An antibody Fv against ribosome-binding factor A

The surface this binder covers is a set of beta strands, with neighboring helices and loops, on ribosome-binding factor A from Spirochaetota. Every structure and outcome here reflects how a computer model sees the interface, and none comes from the bench.

The target sequence is: MAENIRLRRVESSIQNEIGMMILRQMIKDPRVTETMTVTRVEVSKDIAYAKVYISSLAGEHSLEEGVQALNHAAGFIQARVARQIKTKNTPKLRFFEDHSIELGVEMTRKLEELDR

The starting Fv is: VH: EVQLVESGGGLVQPGGSLRLSCATSGFTFSLYHMSWVRQPPGKALEWLGFIRIKRHGETTEYSASVKGRFSISRDNSQSILYLQMNTLRAEDSATYYCARVNYNDYGMDYWGQGTSVTVSS VL: DIVMTQSPSSLAVSAGEKVTMSCKSSQSLLNSYDDGNALAWYQQKPGQSPKLLIYWAEFRASGVPDRFTGSGSGTDFTLTINGVQAEDLAVYYCKQYLKGITFGGGTKLELK

Backbone model:
Amino acid sequence: MAENIRLRRVESSIQNEIGMMILRQMIKDPRVTETMTVTRVEVSKDIAYAKVYISSLAGEHSLEEGVQALNHAAGFIQARVARQIKTKNTPKLRFFEDHSIELGVEMTRKLEELDR
Amino acid sequence: EVQLVESGGGLVQPGGSLRLSCATSGFTFSLYHMSWVRQPPGKALEWLGFIRIKRHGETTEYSASVKGRFSISRDNSQSILYLQMNTLRAEDSATYYCARVNYNDYGMDYWGQGTSVTVSS
Amino acid sequence: DIVMTQSPSSLAVSAGEKVTMSCKSSQSLLNSYDDGNALAWYQQKPGQSPKLLIYWAEFRASGVPDRFTGSGSGTDFTLTINGVQAEDLAVYYCKQYLKGITFGGGTKLELK
């Protein structure tokens, strides 16, 4: 359906732009590090808001602070995203922690213990 | 499928004690804060307290109405939340809910069906 | 302690109408760490446990229809239902989670 294809395109565009901003250190808050990754973006059907999920390769403690910093900078990020996407409205952004990598590591370690 | 099931409610005399359990399944329990909320018959929801995830120290917070009398604990290995209620009063009579709390937004996105507690002589 | 005041306590509307209800907090709910408003809305249908509708004042929870919208900031918040349906018969609660957790007294929605 055309609406779902459009939403996925918007989600991909937002993910790519924010990923680039993080990698190039365009967000000046030191709590945002280049080890952070956008794992998923969910845009509402009316494109009023977007949920942006963040994980970190370095892990754990800094992810919470980094997500807080990204949310504090959400207006700045939204303005940059608005320049790069072709939508009538640019969604408000909210950033969330994604701990799926940590869960996968814990499950793998637990399975290795059972193989003994 | 996410499921939360409260148990342990019943009739108890004033001054008595009761322990409620909330058995959970369908999600990774250790990644969620957990909360207890009660609702007296015909009245509004009243938050009782919550317990944080292990990464946040499993610290607890309580409403003023139950602080010192109620105690929340969790068993991450069995995915069970507990509420210990001491020094019960008539005004503690209510339906007691457990709720899953997302650490990102503090939303209580899944609730149990509740267990009834009646405190009377 | 943050006091949450909901108004009206009840209202009756016809199906298809637009409904608004108010939630006011005694203190600003703006979280200075992330600039989010720590306000949620819950729906409780008769005989059921509560269901999360809105968090961070304006974000719909999974599975919540687009006719539900949250708005407001600081101390004044609104839940709007655009085109009320029969299944929306419920009591609606706001909740602050900036400092501890406090529910409002509820707004009962009835259909004429």
């Amino acid at each position: 359906m055309a609406e779902n294809i459009r939403l996925r395109r918007v989600e991909s565009s937002i993910q790519n732009e924010i990923g680039m901003m993080i990698l190039r250190q365009m967000i000046k808050d030191p709590r945002v590090t280049e080890t952070m990754t956008v794992t998923r973006v969910e845009v509402s059907k009316d494109i009023a808001y977007a949920k942006v999920y963040i994980s970190s390769l370095a892990g754990e403690h800094s992810l919470e602070e980094g997500v807080q910093a990204l949310n504090h900078a959400a207006g700045f990020i939204q303005a940059r995203v608005a320049r790069q996407i072709k939508t009538k409205n640019t969604p408000k952004l909210r950033f969330f922690e994604d701990h799926s990598i940590e869960l996968g590591v814990e499950m793998t370690r637990k399975l290795e213990e059972l193989d003994r | 499928e996410v499921q939360l099931v409260e148990s342990g409610g019943g009739l108890v005399q004033p001054g008595g004690s009761l322990r409620l359990s909330c058995a959970t399944s369908g999600f990774t329990f250790s990644l969620y804060h957990m909360s207890w909320v009660r609702q007296p018959p015909g009245k509004a929801l009243e938050w009782l307290g919550f317990i944080r995830i292990k990464r946040h120290g499993e610290t607890t917070e309580y409403s003023a109405s139950v602080k010192g009398r109620f105690s929340i604990s969790r068993d991450n290995s069995q995915s069970i939340l507990y509420l210990q209620m001491n020094t019960l009063r008539a005004e503690d009579s209510a339906t007691y809910y457990c709720a899953r709390v997302n650490y990102n937004d503090y939303g209580m996105d899944y609730w149990g069906q509740g267990t009834s507690v009646t405190v009377s002589s | 302690d943050i006091v949450m005041t909901q108004s009206p306590s009840s209202l009756a509307v016809s199906a298809g109408e637009k409904v608004t209800m108010s939630c006011k907090s005694s203190q600003s709910l703006l979280n200075s760490y992330d600039d989010g408003n720590a306000l949620a809305w819950y729906q409780q249908k008769p005989g059921q446990s509560p269901k999360l509708l809105i968090y961070w004042a304006e974000f719909r929870a999974s599975g919540v229809p687009d006719r539900f919208t949250g708005s407001g900031s600081g101390t004044d918040f609104t839940l709007t239902i655009n085109g009320v349906q029969a299944e929306d018969l419920a009591v609606y609660y706001c909740k602050q989670y900036l400092k501890g957790i406090t529910f409002g007294g509820g707004t009962k929605l009835e259909l004429k």

Residues are numbered sequentially along each chain, not by an antibody scheme. Binder residues are marked heavy-chain or light-chain, and the rest belong to the target. Each mutant is compared with the template, the best design so far.

The starting design has no reliable placement, so neither heavy-chain Tyr103 in CDR-H3 nor light-chain Tyr55 in the framework has known partners. If heavy-chain Y103F and light-chain Y55F were made, would you expect a stronger or weaker binder? Weaker, by prediction. The model still cannot place the Fv, so contacts cannot explain the cost of removing these hydroxyls.

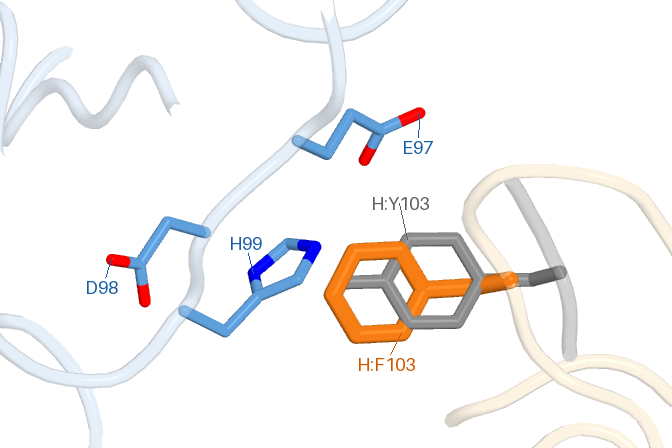
Heavy-chain Y103F is shown near Glu97, Asp98 and His99, with the old side chain gray, the new one orange and target residues blue. In every panel, a dashed line is a polar contact in that particular model; the text follows the consensus of the predictions, so the two can differ.

Heavy-chain Leu31, in CDR-H1, also has no known partners. Does L31Q weaken the interaction? No, the predicted interaction tightens, and this mutant becomes the template. The Fv now settles into a pose, with the glutamine grazing His99 and Leu103. A polar amide may suit this edge better than leucine, though such faint contact explains little.

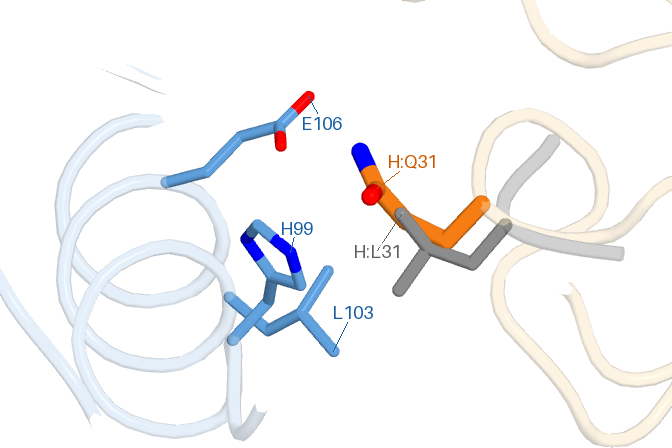
Heavy-chain L31Q is shown with His99, Leu103 and Glu106.

Light-chain Tyr55 now hydrogen-bonds to Lys51 and lies against both it and Phe96. Before we order Y55E, does it hurt binding? Yes, predicted binding suffers, and the pose becomes uncertain. Glutamate could pair with the lysine, but in this template that apparently does not make up for losing the ring.

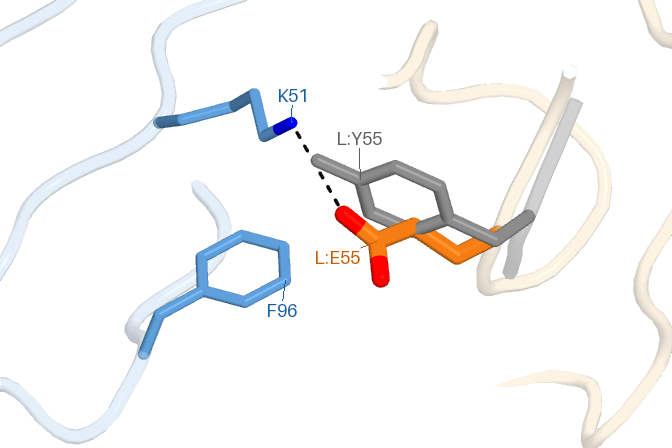
Light-chain Y55E is shown with Lys51 and Phe96.

Next door, light-chain Trp56 in CDR-L2 rests on Arg94 and Phe96. Would light-chain Y55W and W56E together give a stronger or weaker binder? Much weaker, the model says, with no dependable pose. Tryptophan offers a broad surface to arginine and phenylalanine, and its loss may matter, but the edits cannot be separated.

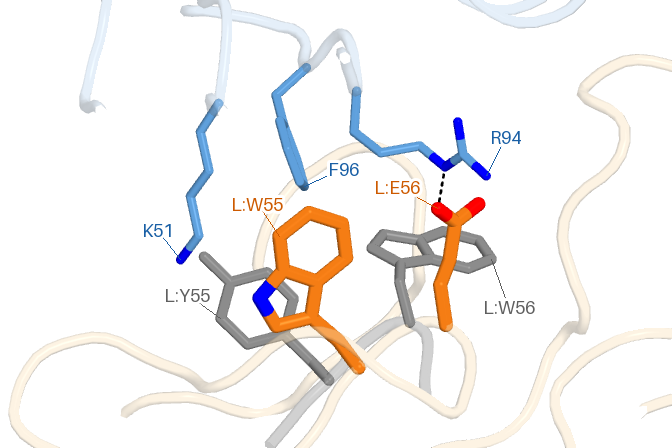
Light-chain Y55W and W56E are shown with Lys51, Arg94 and Phe96.

Light-chain Gly36 in CDR-L1 brushes Arg94, while light-chain Phe59 in CDR-L2 lies against Tyr49 and Arg94. Do G36T and F59P together weaken the interaction? Yes, the predicted interaction weakens greatly, and the placement turns unreliable. Proline removes an aromatic ring and threonine adds bulk, and either could strain its loop.

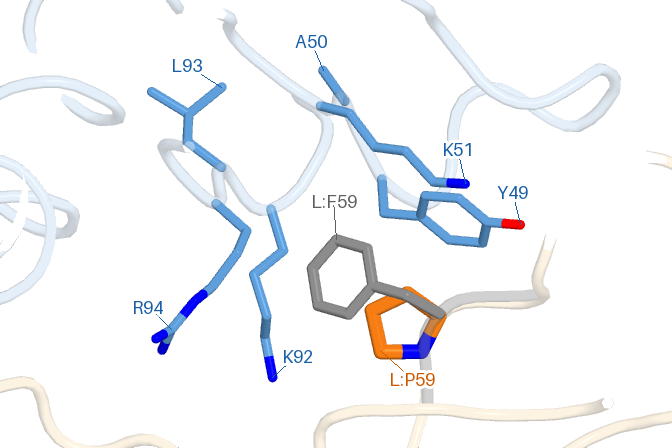
Light-chain F59P, laid onto the earlier design's pose, is shown with Tyr49, Lys51, Leu93 and Arg94.

Light-chain Asp34, in CDR-L1, touches Asn71 and forms a salt bridge with Arg94. Before we order D34L, does it hurt binding? Yes, predicted binding suffers badly, and no clear pose remains. Leucine is similar in size but uncharged, so it probably leaves the arginine short of a partner.

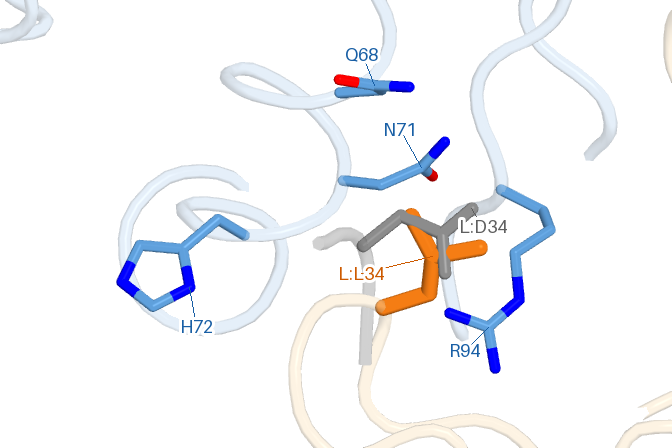
Light-chain D34L is shown with Gln68, Asn71, His72 and Arg94.

If that same light-chain aspartate beside Asn71 and Arg94 underwent D34R, would you call the binder stronger or weaker? Much weaker in the prediction, again without a trustworthy pose. Arginine would bring like charges together. Both replacements suggest that this site wants a negative charge.

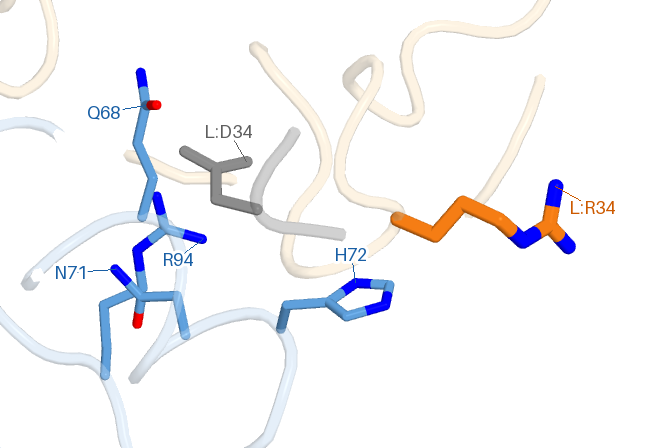
Light-chain D34R, laid onto the earlier design's pose, is shown with Gln68, Asn71, His72 and Arg94.

Heavy-chain Arg55, in CDR-H2, makes a salt bridge with Glu60 and a hydrogen bond to His99. Does R55H weaken the interaction? Yes, the modelled interaction weakens, and the pose is in doubt. Histidine is shorter and mostly neutral, so it is probably a poorer partner for glutamate.

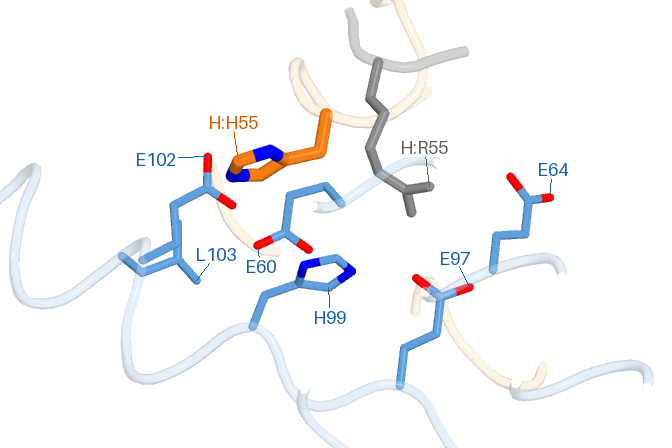
Heavy-chain R55H is shown with Glu60, Glu64, Glu97 and His99.

Heavy-chain Asn104, in CDR-H3, sits against Phe96 and Glu97 and hydrogen-bonds to the Glu97 backbone. Before we order N104H, does it hurt binding? Yes, predicted binding falls steeply, and the Fv loses its firm placement. The larger ring may not fit where a small amide reaches the backbone.

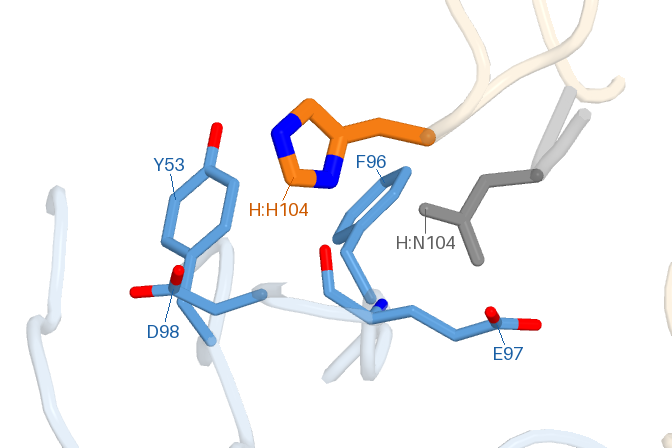
Heavy-chain N104H is shown with Tyr53, Phe96, Glu97 and Asp98.

Light-chain Glu58, in CDR-L2, lies against Lys92 and forms a salt bridge with it. Would E58I make a stronger or weaker binder? Stronger, by prediction, and this mutant becomes the template. Isoleucine only skims Tyr49 and Lys92. Elsewhere, heavy-chain Arg55 stops packing against His99, and light-chain Asp35 loses a hydrogen bond to His72. These contacts do not explain the gain, although exposed salt bridges often contribute little.

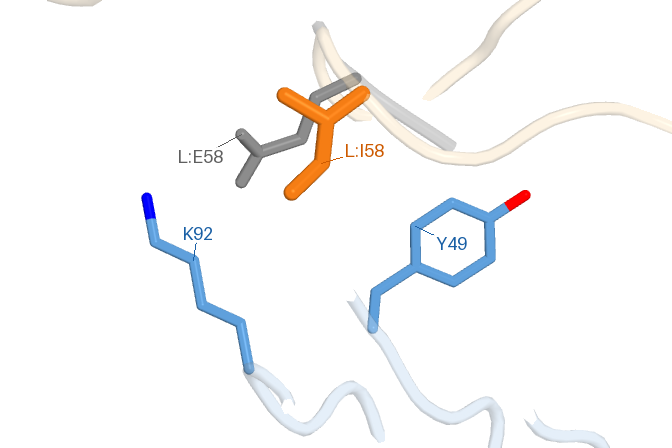
Light-chain E58I is shown with Tyr49 and Lys92.

In this template, light-chain Tyr55 bonds to Lys51 and touches Phe96, while light-chain Trp56 still covers Arg94 and Phe96. Do Y55V and W56E together weaken the interaction? Yes, the prediction is far weaker, with no settled pose. Both mutants carrying W56E fare poorly, which casts suspicion on that edit without isolating it.

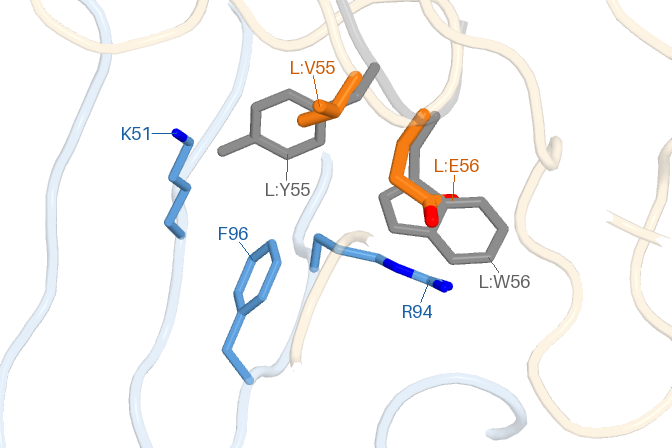
Light-chain Y55V and W56E are shown with Lys51, Arg94 and Phe96.

Heavy-chain Tyr103 hydrogen-bonds to Glu97 and rests on it and His99, while light-chain Tyr55 keeps its contacts with Lys51 and Phe96. Before we order heavy-chain Y103R with light-chain Y55E, does the pair hurt binding? No, it helps predicted binding enormously, and this mutant becomes the template.

The new arginine forms salt bridges with Glu60, Glu64 and Glu97 and hydrogen-bonds to the Glu60 backbone, while the new glutamate pairs with Lys51. Heavy-chain Gln31 now touches Glu60, and heavy-chain Asn104 gains hydrogen bonds to Gln68 and the Glu64 backbone. Matching the acidic cluster is the likely benefit, since Y55E alone was unfavorable earlier. That was a different template, however, and Y103R is never tested alone.

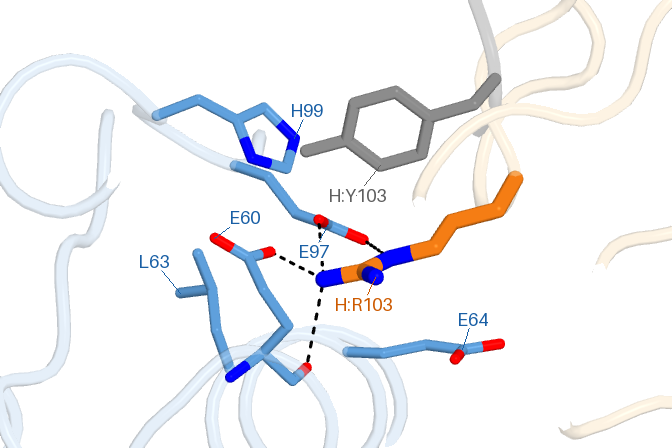
Heavy-chain Y103R is shown with Glu60, Leu63, Glu64, Glu97 and His99.

With heavy-chain Arg103 linking Glu60, Glu64 and Glu97, would R103K give a stronger or weaker binder? Much weaker, the model predicts. Lysine keeps the salt bridge only to Glu60, though it still touches Glu97. Heavy-chain Asn104 loses its new hydrogen bonds, and heavy-chain Asp105 leaves Phe96. Heavy-chain Arg55 gains a bond to His61 and light-chain Glu55 reaches Phe96, without making up the loss. Charge alone seems insufficient, as arginine's broad guanidinium can engage several partners at once.

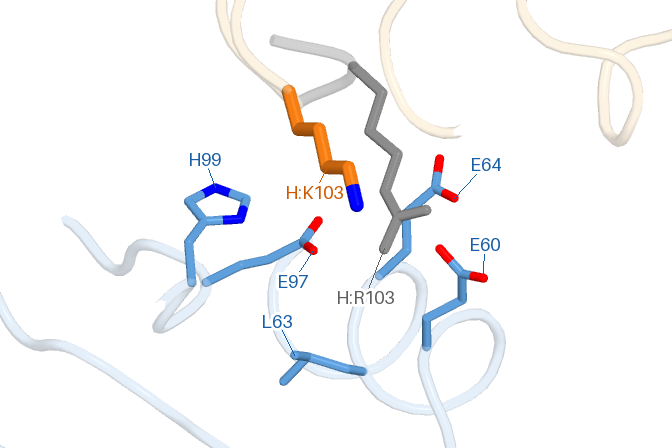
Heavy-chain R103K is shown with Glu60, Leu63, Glu64, Glu97 and His99.

Light-chain Arg60, in CDR-L2, rests on Tyr49 and hydrogen-bonds to it, and its backbone bonds to Tyr49 and Lys51. Does R60Y weaken the interaction? Yes, the predicted interaction weakens sharply. Tyrosine keeps the packing and the backbone bond to Lys51, but the hydrogen bonds to Tyr49 disappear, which probably accounts for the drop. Contacts gained from heavy-chain Arg55 to His61 and from light-chain Glu55 to Phe96 do not compensate.

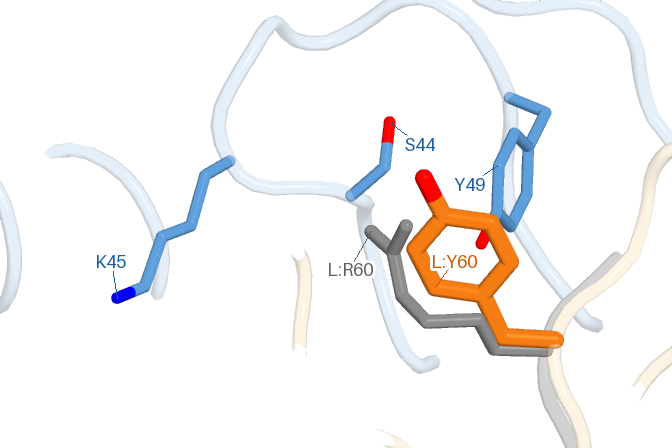
Light-chain R60Y is shown with Ser44, Lys45 and Tyr49.

The best design carries heavy-chain L31Q and Y103R with light-chain Y55E and E58I. It has a confidently modelled interface and is predicted to bind far better than the start.

Its sequence is: VH: EVQLVESGGGLVQPGGSLRLSCATSGFTFSQYHMSWVRQPPGKALEWLGFIRIKRHGETTEYSASVKGRFSISRDNSQSILYLQMNTLRAEDSATYYCARVNRNDYGMDYWGQGTSVTVSS VL: DIVMTQSPSSLAVSAGEKVTMSCKSSQSLLNSYDDGNALAWYQQKPGQSPKLLIEWAIFRASGVPDRFTGSGSGTDFTLTINGVQAEDLAVYYCKQYLKGITFGGGTKLELK

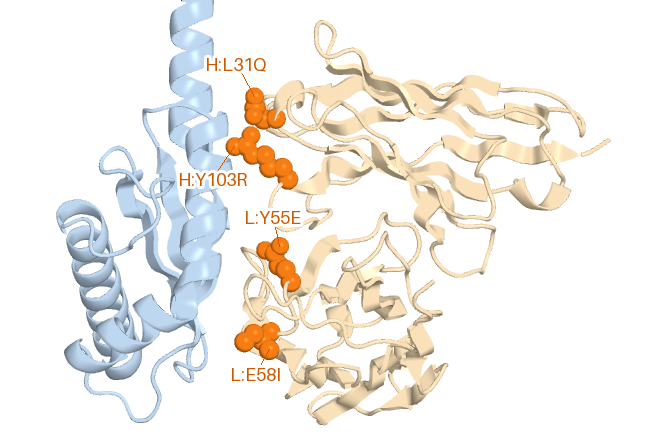
The final complex is shown with the target pale blue, the binder pale orange and the side chains that differ from the start as orange spheres.

What does this target want from a binder? At the acidic cluster of Glu60, Glu64 and Glu97, the predictions favor arginine at heavy-chain positions 103 and 55, with a small amide at heavy-chain 104. Glutamine is preferred to leucine at heavy-chain 31.

Across the strands, they favor an acid at light-chain 34 for Arg94, arginine at light-chain 60 for Tyr49, and isoleucine over glutamate at light-chain 58. Aromatic rings at light-chain 56 and 59 cover Arg94 and Phe96 and look worth keeping, though neither is changed alone. Glutamate at light-chain 55 suits Lys51, but is favored only in the design that also carries heavy-chain Arg103.

The predictions argue against removing or reversing the charge facing Arg94, enlarging heavy-chain Asn104, or replacing these arginines, even with lysine at heavy-chain 103.